The starting design is an antibody Fv, modelled against a DUF433 domain-containing protein with its third heavy-chain loop lying across the target's helices and the light chain resting on the loops beside them.

Target sequence: MTFPRITIDPEVMGGAPCVRQSRVPVATLLAMMAEGMSVTDILTDLPFLDEEDLAEVLNFAADAVRDRAAR

Starting design: VH: QVQLVQSGAEVKKPGSSVKVSCKASGGYTRGLIFSWVRQAPGQGLEWMGGIISIFGTTNYAQKFQGRVTITADESTSTAYMELSSLRSEDTAVYYCARLPRYLLYLPDPTFDYLEIWGQGTTVTVSS VL: QSALTQPASVSASPGQSITISCTGTSSDVGYNDYVSWYQQHPGKAPKLLIFDVSIRISGVSHRFSGSKSGNTASLTISGLQAEDEADYYCASTTDSNKLVFGTGTKVTVL

Backbone model:
Amino acid sequence: MTFPRITIDPEVMGGAPCVRQSRVPVATLLAMMAEGMSVTDILTDLPFLDEEDLAEVLNFAADAVRDRAAR
Amino acid sequence: QVQLVQSGAEVKKPGSSVKVSCKASGGYTRGLIFSWVRQAPGQGLEWMGGIISIFGTTNYAQKFQGRVTITADESTSTAYMELSSLRSEDTAVYYCARLPRYLLYLPDPTFDYLEIWGQGTTVTVSS
Amino acid sequence: QSALTQPASVSASPGQSITISCTGTSSDVGYNDYVSWYQQHPGKAPKLLIFDVSIRISGVSHRFSGSKSGNTASLTISGLQAEDEADYYCASTTDSNKLVFGTGTKVTVL
Repeated sequence: MTFPRITIDPEVMGGAPCVRQSRVPVATLLAMMAEGMSVTDILTDLPFLDEEDLAEVLNFAADAVRDRAAR
Repeated sequence: QVQLVQSGAEVKKPGSSVKVSCKASGGYTRGLIFSWVRQAPGQGLEWMGGIISIFGTTNYAQKFQGRVTITADESTSTAYMELSSLRSEDTAVYYCARLPRYLLYLPDPTFDYLEIWGQGTTVTVSS
Repeated sequence: QSALTQPASVSASPGQSITISCTGTSSDVGYNDYVSWYQQHPGKAPKLLIFDVSIRISGVSHRFSGSKSGNTASLTISGLQAEDEADYYCASTTDSNKLVFGTGTKVTVL
């Protein structure tokens, strides 16, 4: 799968996957969800994001988990 | 949606102190990061300092070090800014603002951009 | 900590483009990409437009764009409209984790 909303840059957050060209890691967004923040709560906290950004974050994470388990 | 509601206008005498409150409501209000910014009449914005509410960690602008105290009550999602030894040049509108919560999950939390602002509190210092 | 330097005022006619500079030092604007821009209409609280140099907040018009080179950040407003008449402030996070604002720029639409 391709993830056009996810950026991996060695100079940003140590190369951790981040949403858009920001410094917000995918892992950070997942931690916020795991703490019980709703989509609305997260978009209020990060108003430059939209629902498709969060969906792609989840799809990216799902893909990473599938790839890890297959290896 | 998160809103920041500040306490009402204050009139103070020189040499006294003022304490302004800032309550976050709506949306997700736990573990907020607050900053305080002031603006004297006809002047620019001036950052005073901030607090990471859940840790009580503060950082102050050098100009206000020793006169400003920023605190927070996590149970009420309320931040406070107290400015002591007031002078006439402290007459200003005092804003609280919230930084995005995602900063708490970074290895080195920073005081950065101010995404949500309170309505402002006018403090007038006159004899 | 010194305020970041901005021009005091900039003016242009509707439909034109303007650029507001924000000059700091290697300890703030030049230190990292934590640069943000705020719009303030008279009597109102400031409103965040752009952060991390160039990232627009959702709902902010694509007419607003940000860039940075060295110790100078820039906000460009293209297709200037009457409602863009306001004060504009940059801000930068220093190498000591403090926020510093620019001196502010009044934009006038002629």

Every structure and outcome here comes from computation, and nothing has been measured. Binder residues are marked HC (heavy chain) or LC (light chain), and numbering is sequential along each chain.

In CDR-H3, HC Y102 and Y105 cover a largely nonpolar patch around target M32. Nearby, HC R30 and R101 pair with target E35, HC R98 and E115 sit close to target D45, and HC Y28 lies against target M37 and D41. LC D52 pairs with target R23, while its neighbors meet target S22, P47 and F48. Each variant is compared with the parent sequence, meaning the best design so far.

LC I55L, when placed in the parent sequence, leaves predicted binding about where it was. This CDR-L2 isoleucine touches target S22 and F48. Leucine keeps S22 but trades F48 for Q21, and LC I57 loses touch with target P47. The rearrangement brings no apparent benefit, so isoleucine stays.

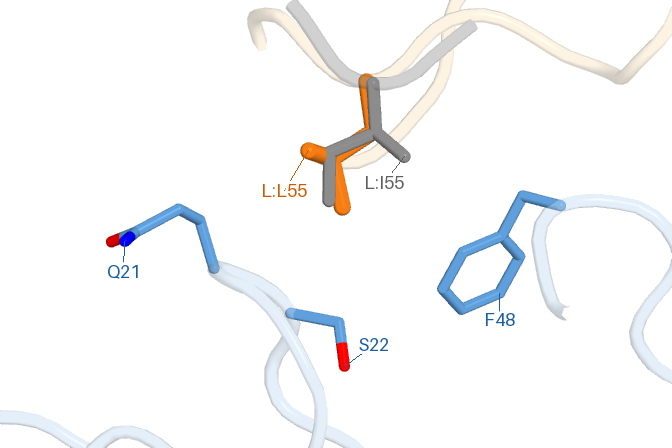
LC I55L, with the old side chain in gray, the new one in orange, and target Q21, S22 and F48 in blue. Throughout, dashed lines are the polar contacts of just the one model drawn; the description keeps to bonds found in a majority of the models.

Consider HC E115L, which greatly improves predicted binding. The glutamate, in CDR-H3, holds a negative charge close to another on target D45. Leucine is uncharged and settles against both D45 and target P47, although HC Y102 gives up its contact with target T28. The likely gain comes from replacing repulsion with packing. This variant becomes the parent sequence.

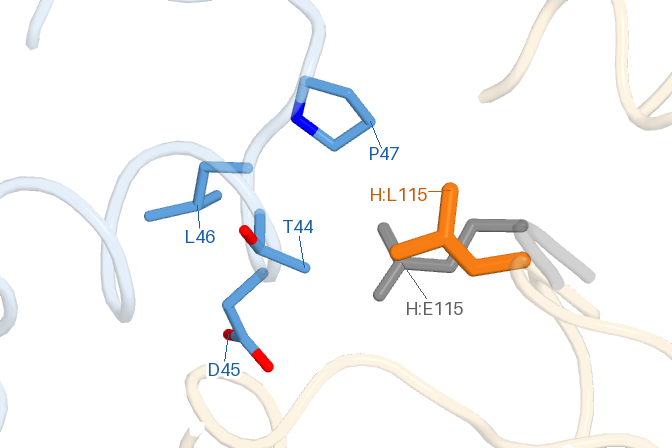
HC E115L beside target T44, D45, L46 and P47.

The computed effect of HC Y28W on binding is an improvement. In CDR-H1, the tyrosine rests on target M37 and D41, with hydrogen bonds to the backbone of target E35 and from its own backbone to D41. Tryptophan loses those bonds but spreads across target E35, G36, M37 and D41, while HC R101 comes away from M37. Broad coverage seems to be worth more here than the hydrogen bonds, and the mutation is carried forward.

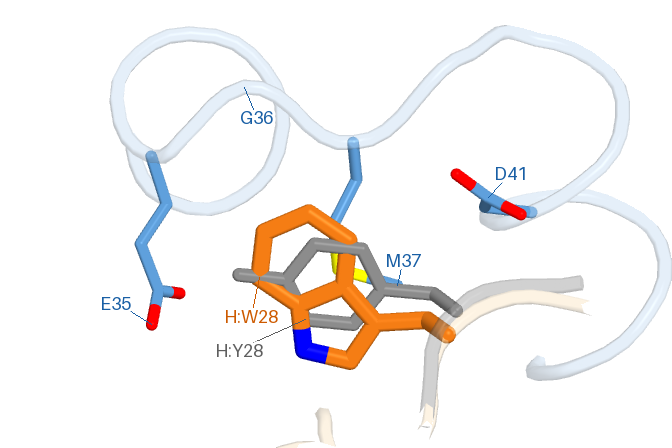
HC Y28W with target E35, G36, M37 and D41.

In silico, the LC D52E variant's affinity is on par with the parent sequence. The CDR-L2 aspartate forms a salt bridge with target R23. Glutamate, one carbon longer, instead lies against target S22 and R23 and hydrogen bonds to the R23 backbone. The exchange looks roughly even, and aspartate is retained.

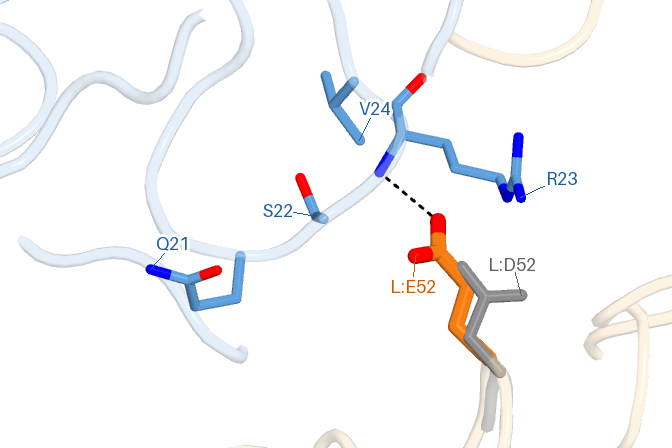
LC D52E near target Q21, S22, R23 and V24.

Placing LC F51L in the parent sequence shifts predicted binding favorably. This framework position touches target F48 with either side chain, and the visible difference is that HC Y102 now reaches F48 too. The smaller leucine may let the target's ring fit more comfortably between the chains, though the contacts do not settle the cause. The mutation joins HC E115L and Y28W in the parent sequence.

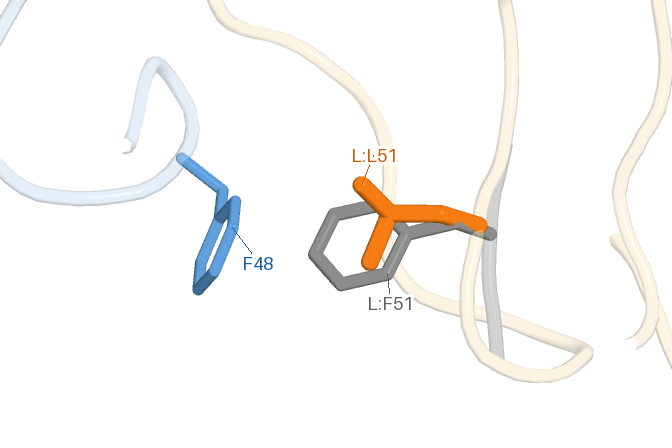
LC F51L and target F48.

Take LC S58K, which is predicted to leave binding much the same. The CDR-L2 serine sits against target P47 and hydrogen bonds to its backbone through both main chain and side chain. Lysine preserves the packing and the main-chain bond, but its side chain bonds to the backbone of target L49 instead. One polar contact appears to stand in for another, and serine stays.

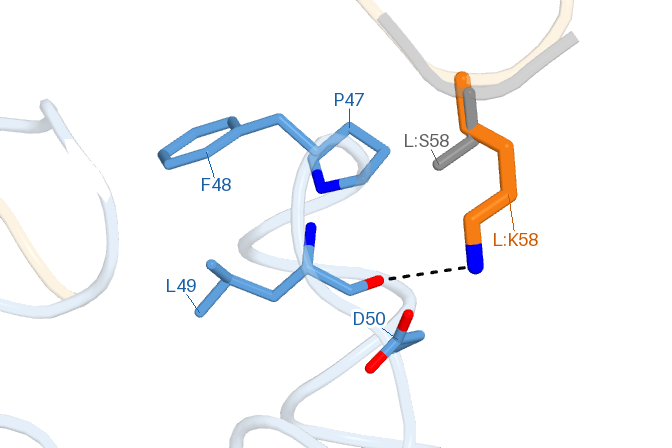
LC S58K alongside target P47, F48, L49 and D50.

The modelled effect of LC D52E, now with leucine next door at LC 51, is again neutral. As before, the salt bridge to target R23 gives way to a bond with its backbone and packing along target S22 and R23. The new neighbor does not seem to alter that trade, so the parent sequence keeps aspartate.

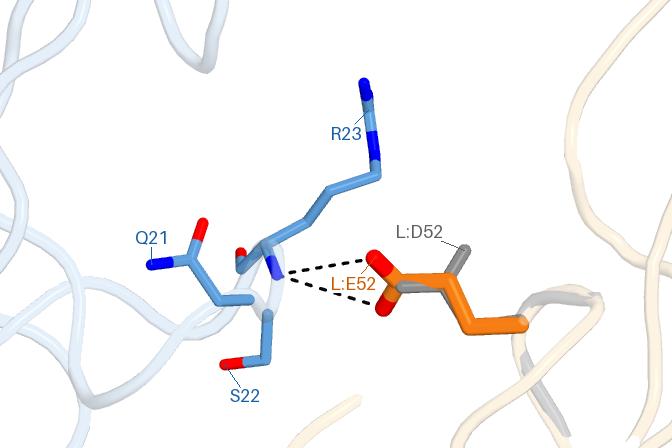
LC D52E with target Q21, S22 and R23.

For the HC L115T variant, computed affinity declines relative to the parent sequence. Leucine spans target D45 and P47, whereas the smaller, more polar threonine reaches only P47. Elsewhere, HC R101 regains target M37 and HC Y102 loses target F48. Since threonine is also uncharged, the result suggests that nonpolar bulk matters here beyond the removal of repulsion. Leucine remains.

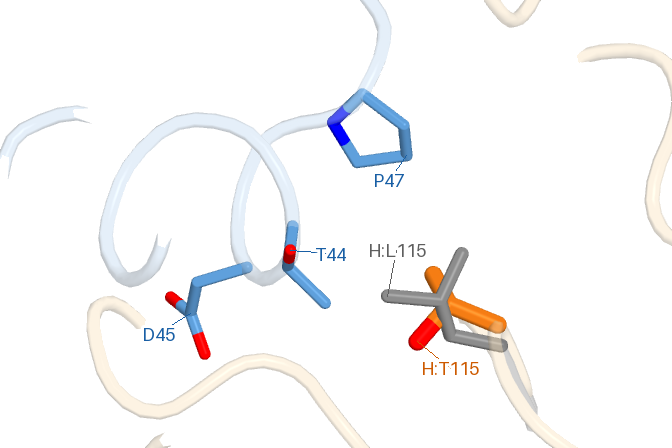
HC L115T next to target T44, D45 and P47.

LC I55L, when placed in the current parent sequence, again leaves predicted binding essentially unchanged. This time leucine touches the same target residues as isoleucine, S22 and F48. The two similarly sized hydrophobic side chains look interchangeable here, and isoleucine is kept.

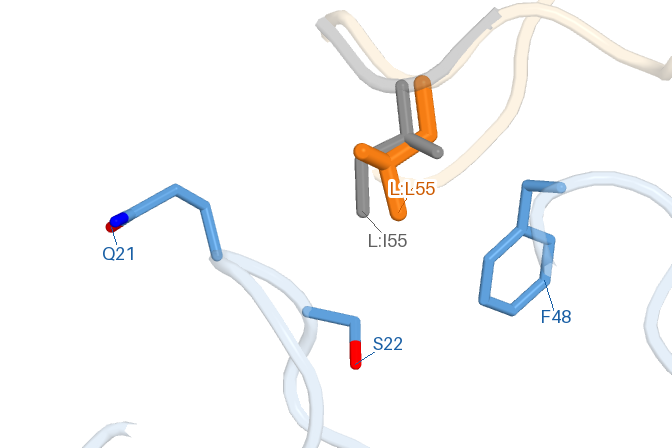
LC I55L among target Q21, S22 and F48.

Consider HC L106S, which tends to leave modelled binding alone. The CDR-H3 leucine leans on target P25, while serine finds no lasting partner. HC Y102 and P107 also lose target F48 and M13, respectively, and HC R98 gains a salt bridge to target D45. Either the P25 contact contributes little or the bridge offsets its loss. The mutation is not adopted.

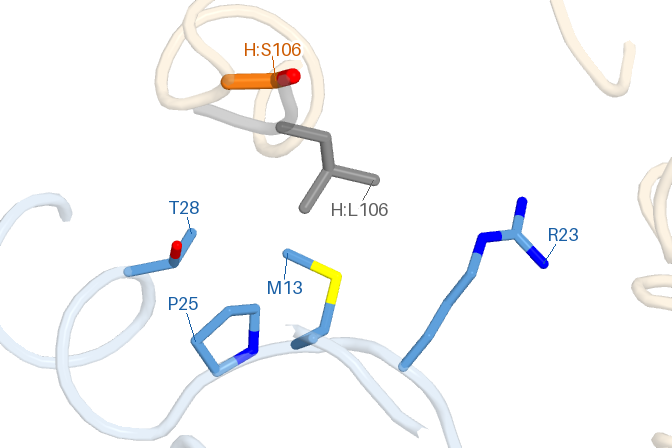
HC L106S with target M13, R23, P25 and T28.

Judged against the parent sequence, the predicted effect of LC D33E is neutral. This CDR-L1 aspartate only grazes target R23, and glutamate makes no consistent contact despite its longer reach. HC Y102 again slips off target F48 at no evident cost, which makes that contact a doubtful explanation for the benefit of LC F51L. Aspartate stays.

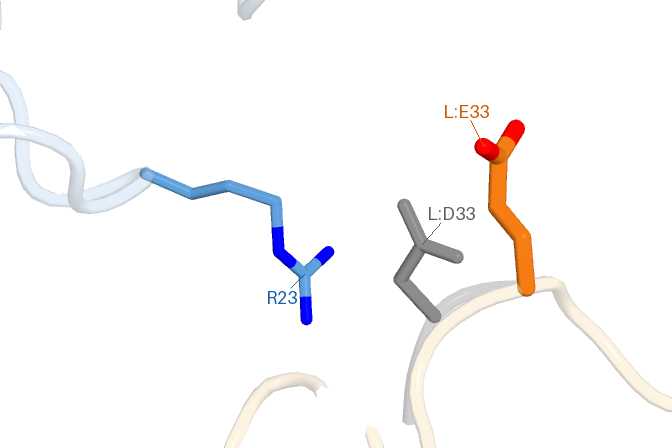
LC D33E and target R23.

In silico, the HC W28L variant's affinity falls below that of the parent sequence. Tryptophan covers target G36, M37 and D41, but leucine holds only M37. HC V2, Y102 and P107 lose target T44, F48 and M13, respectively, although HC R98 pairs with target D45. Together with the tyrosine comparison, this points to a surface that suits a large, flat ring. Tryptophan is retained.

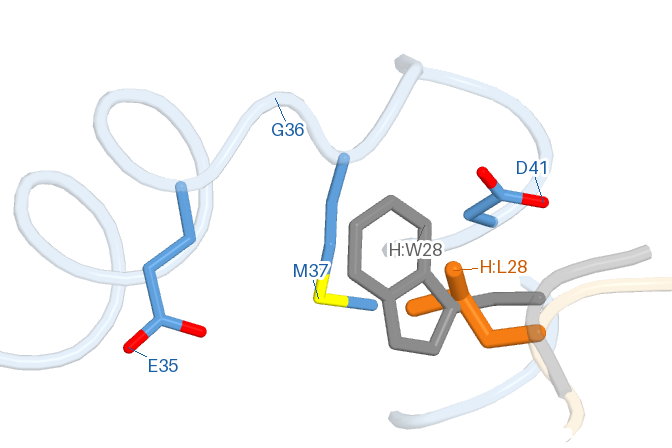
HC W28L beside target E35, G36, M37 and D41.

Introducing HC P100V shifts predicted binding sharply for the worse. The CDR-H3 proline sits against target D45, whereas valine only brushes target D45 and L46. HC Y102 loses both target M32 and F48, and a salt bridge gained between HC R98 and D45 does not make up the difference. Proline restricts the backbone, so it may hold the loop in a shape that presents HC Y102 to the target. It stays in place.

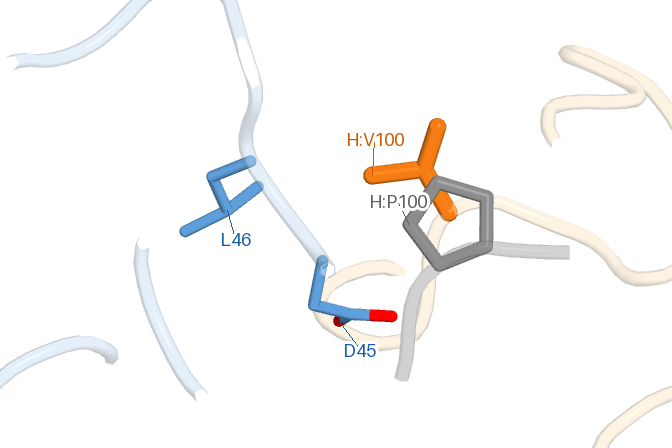
HC P100V near target D45 and L46.

Now take LC Y34F, which is expected to bind about as well as the parent sequence. Removing the hydroxyl from this CDR-L1 ring turns a glancing contact with target R23 into fuller packing. HC W28, R98 and R101 gain interactions with target D41, D45 and M37, respectively, while HC Y102 and P107 lose target F48 and M13. The hydroxyl appears dispensable, but with no clear gain, tyrosine is kept.

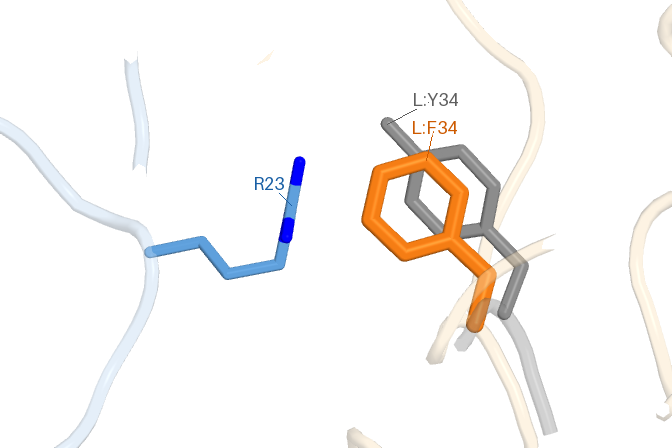
LC Y34F with target R23.

The effect of HC P100L on predicted binding is a large reduction. Proline's packing against target D45 gives way to faint contacts with target D45, P47 and F48. HC Y102 exchanges target F48 for T28, and HC R98 and R101 pick up target D45 and M37. The contacts alone do not explain so large a drop, but similar results with valine and leucine suggest that hydrophobicity cannot replace proline's geometry. The parent sequence is unchanged.

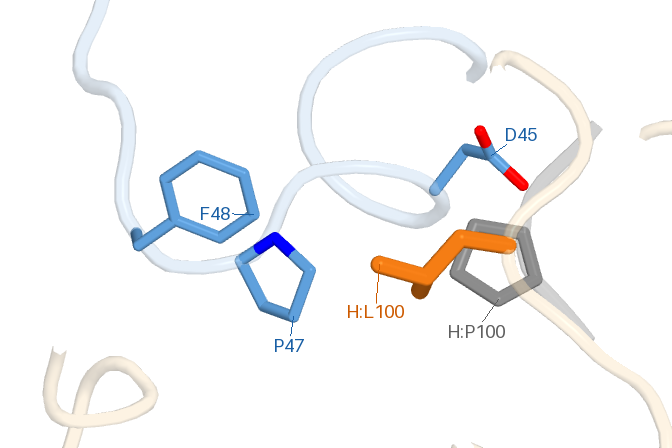
HC P100L alongside target D45, P47 and F48.

The HC L115F variant's computed affinity is level with the parent sequence. Phenylalanine keeps target D45 but touches target T44 in place of P47. HC Y113 takes up P47 and bonds to the D45 backbone, and the HC W28 backbone bonds to target D41, while HC Y102 and P107 lose target F48 and M13. The site seems to accommodate a larger hydrophobic group without rewarding it, so leucine stays.

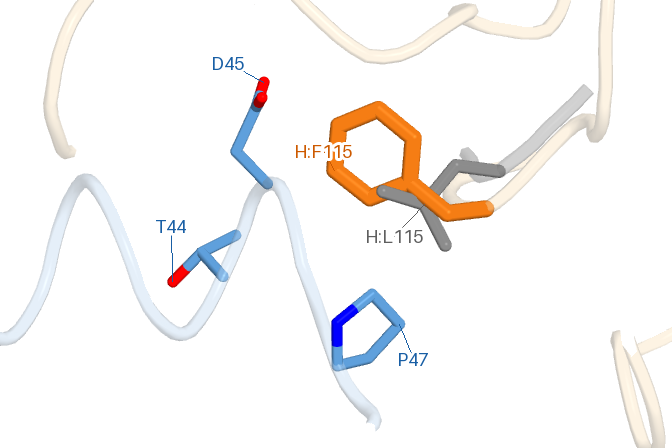
HC L115F with target T44, D45 and P47.

HC R101S, when placed in the parent sequence, shifts predicted binding unfavorably. The CDR-H3 arginine forms a salt bridge with target E35 while its backbone bonds to target D45. Serine keeps the backbone bond and adds a side-chain bond to D45, but the bridge disappears, as do the HC Y105 hydrogen bond to E35 and the HC Y102 contact with target F48. Losing hold of E35 is the probable cost, and arginine is retained.

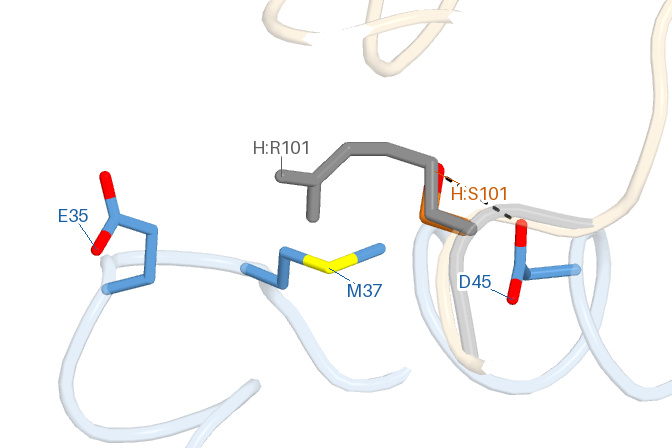
HC R101S among target E35, M37 and D45.

Consider HC L115I, which makes little difference to predicted binding. Isoleucine rests on target D45 and P47 just as leucine does. HC R98 and R101 add contacts with D45 and the HC W28 backbone bonds to target D41, while HC Y102 and P107 release target F48 and M13. Enough nonpolar bulk seems to matter more than where the side chain branches. Leucine is kept.

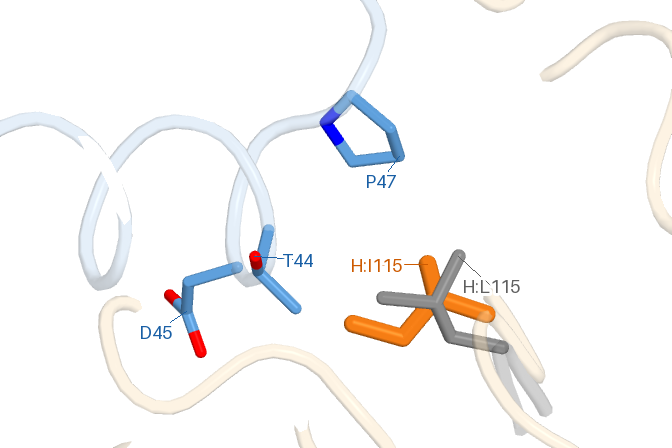
HC L115I beside target T44, D45 and P47.

The best design overall carries HC E115L, HC Y28W and LC F51L. It is predicted to bind far better than the starting design, with moderate confidence in the modelled interface.

Final design: VH: QVQLVQSGAEVKKPGSSVKVSCKASGGWTRGLIFSWVRQAPGQGLEWMGGIISIFGTTNYAQKFQGRVTITADESTSTAYMELSSLRSEDTAVYYCARLPRYLLYLPDPTFDYLLIWGQGTTVTVSS VL: QSALTQPASVSASPGQSITISCTGTSSDVGYNDYVSWYQQHPGKAPKLLILDVSIRISGVSHRFSGSKSGNTASLTISGLQAEDEADYYCASTTDSNKLVFGTGTKVTVL

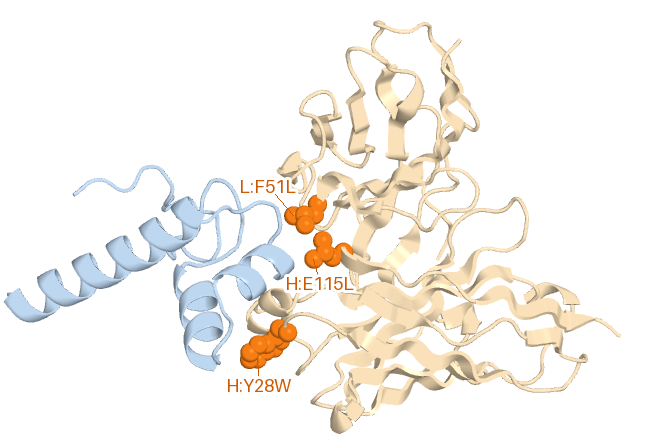
The whole final complex, with the target in pale blue, the binder in pale orange, and the side chains that differ from the start as orange spheres.

Against this target, the predictions favor a binder built around CDR-H3. They prefer proline at HC 100, probably for loop shape, and arginine at HC 101 to pair with target E35. HC 115 does best with a sizeable hydrophobic side chain against target D45, with leucine, isoleucine and phenylalanine about equal. HC Y102 and Y105 cover the patch around target M32, though no variant tests replacing them. Outside that loop, the predictions favor a broad tryptophan at HC 28 over target G36, M37 and D41, and leucine over phenylalanine at LC 51 beside target F48.

The mutations tried at LC 33, 34, 52, 55 and 58 and at HC 106 make little computed difference, so those positions appear to offer some latitude. What the predictions argue against is a negative charge or a small polar residue at HC 115, a smaller side chain at HC 28, loss of the arginine at HC 101, and, especially, exchanging the HC 100 proline for a branched hydrophobic residue.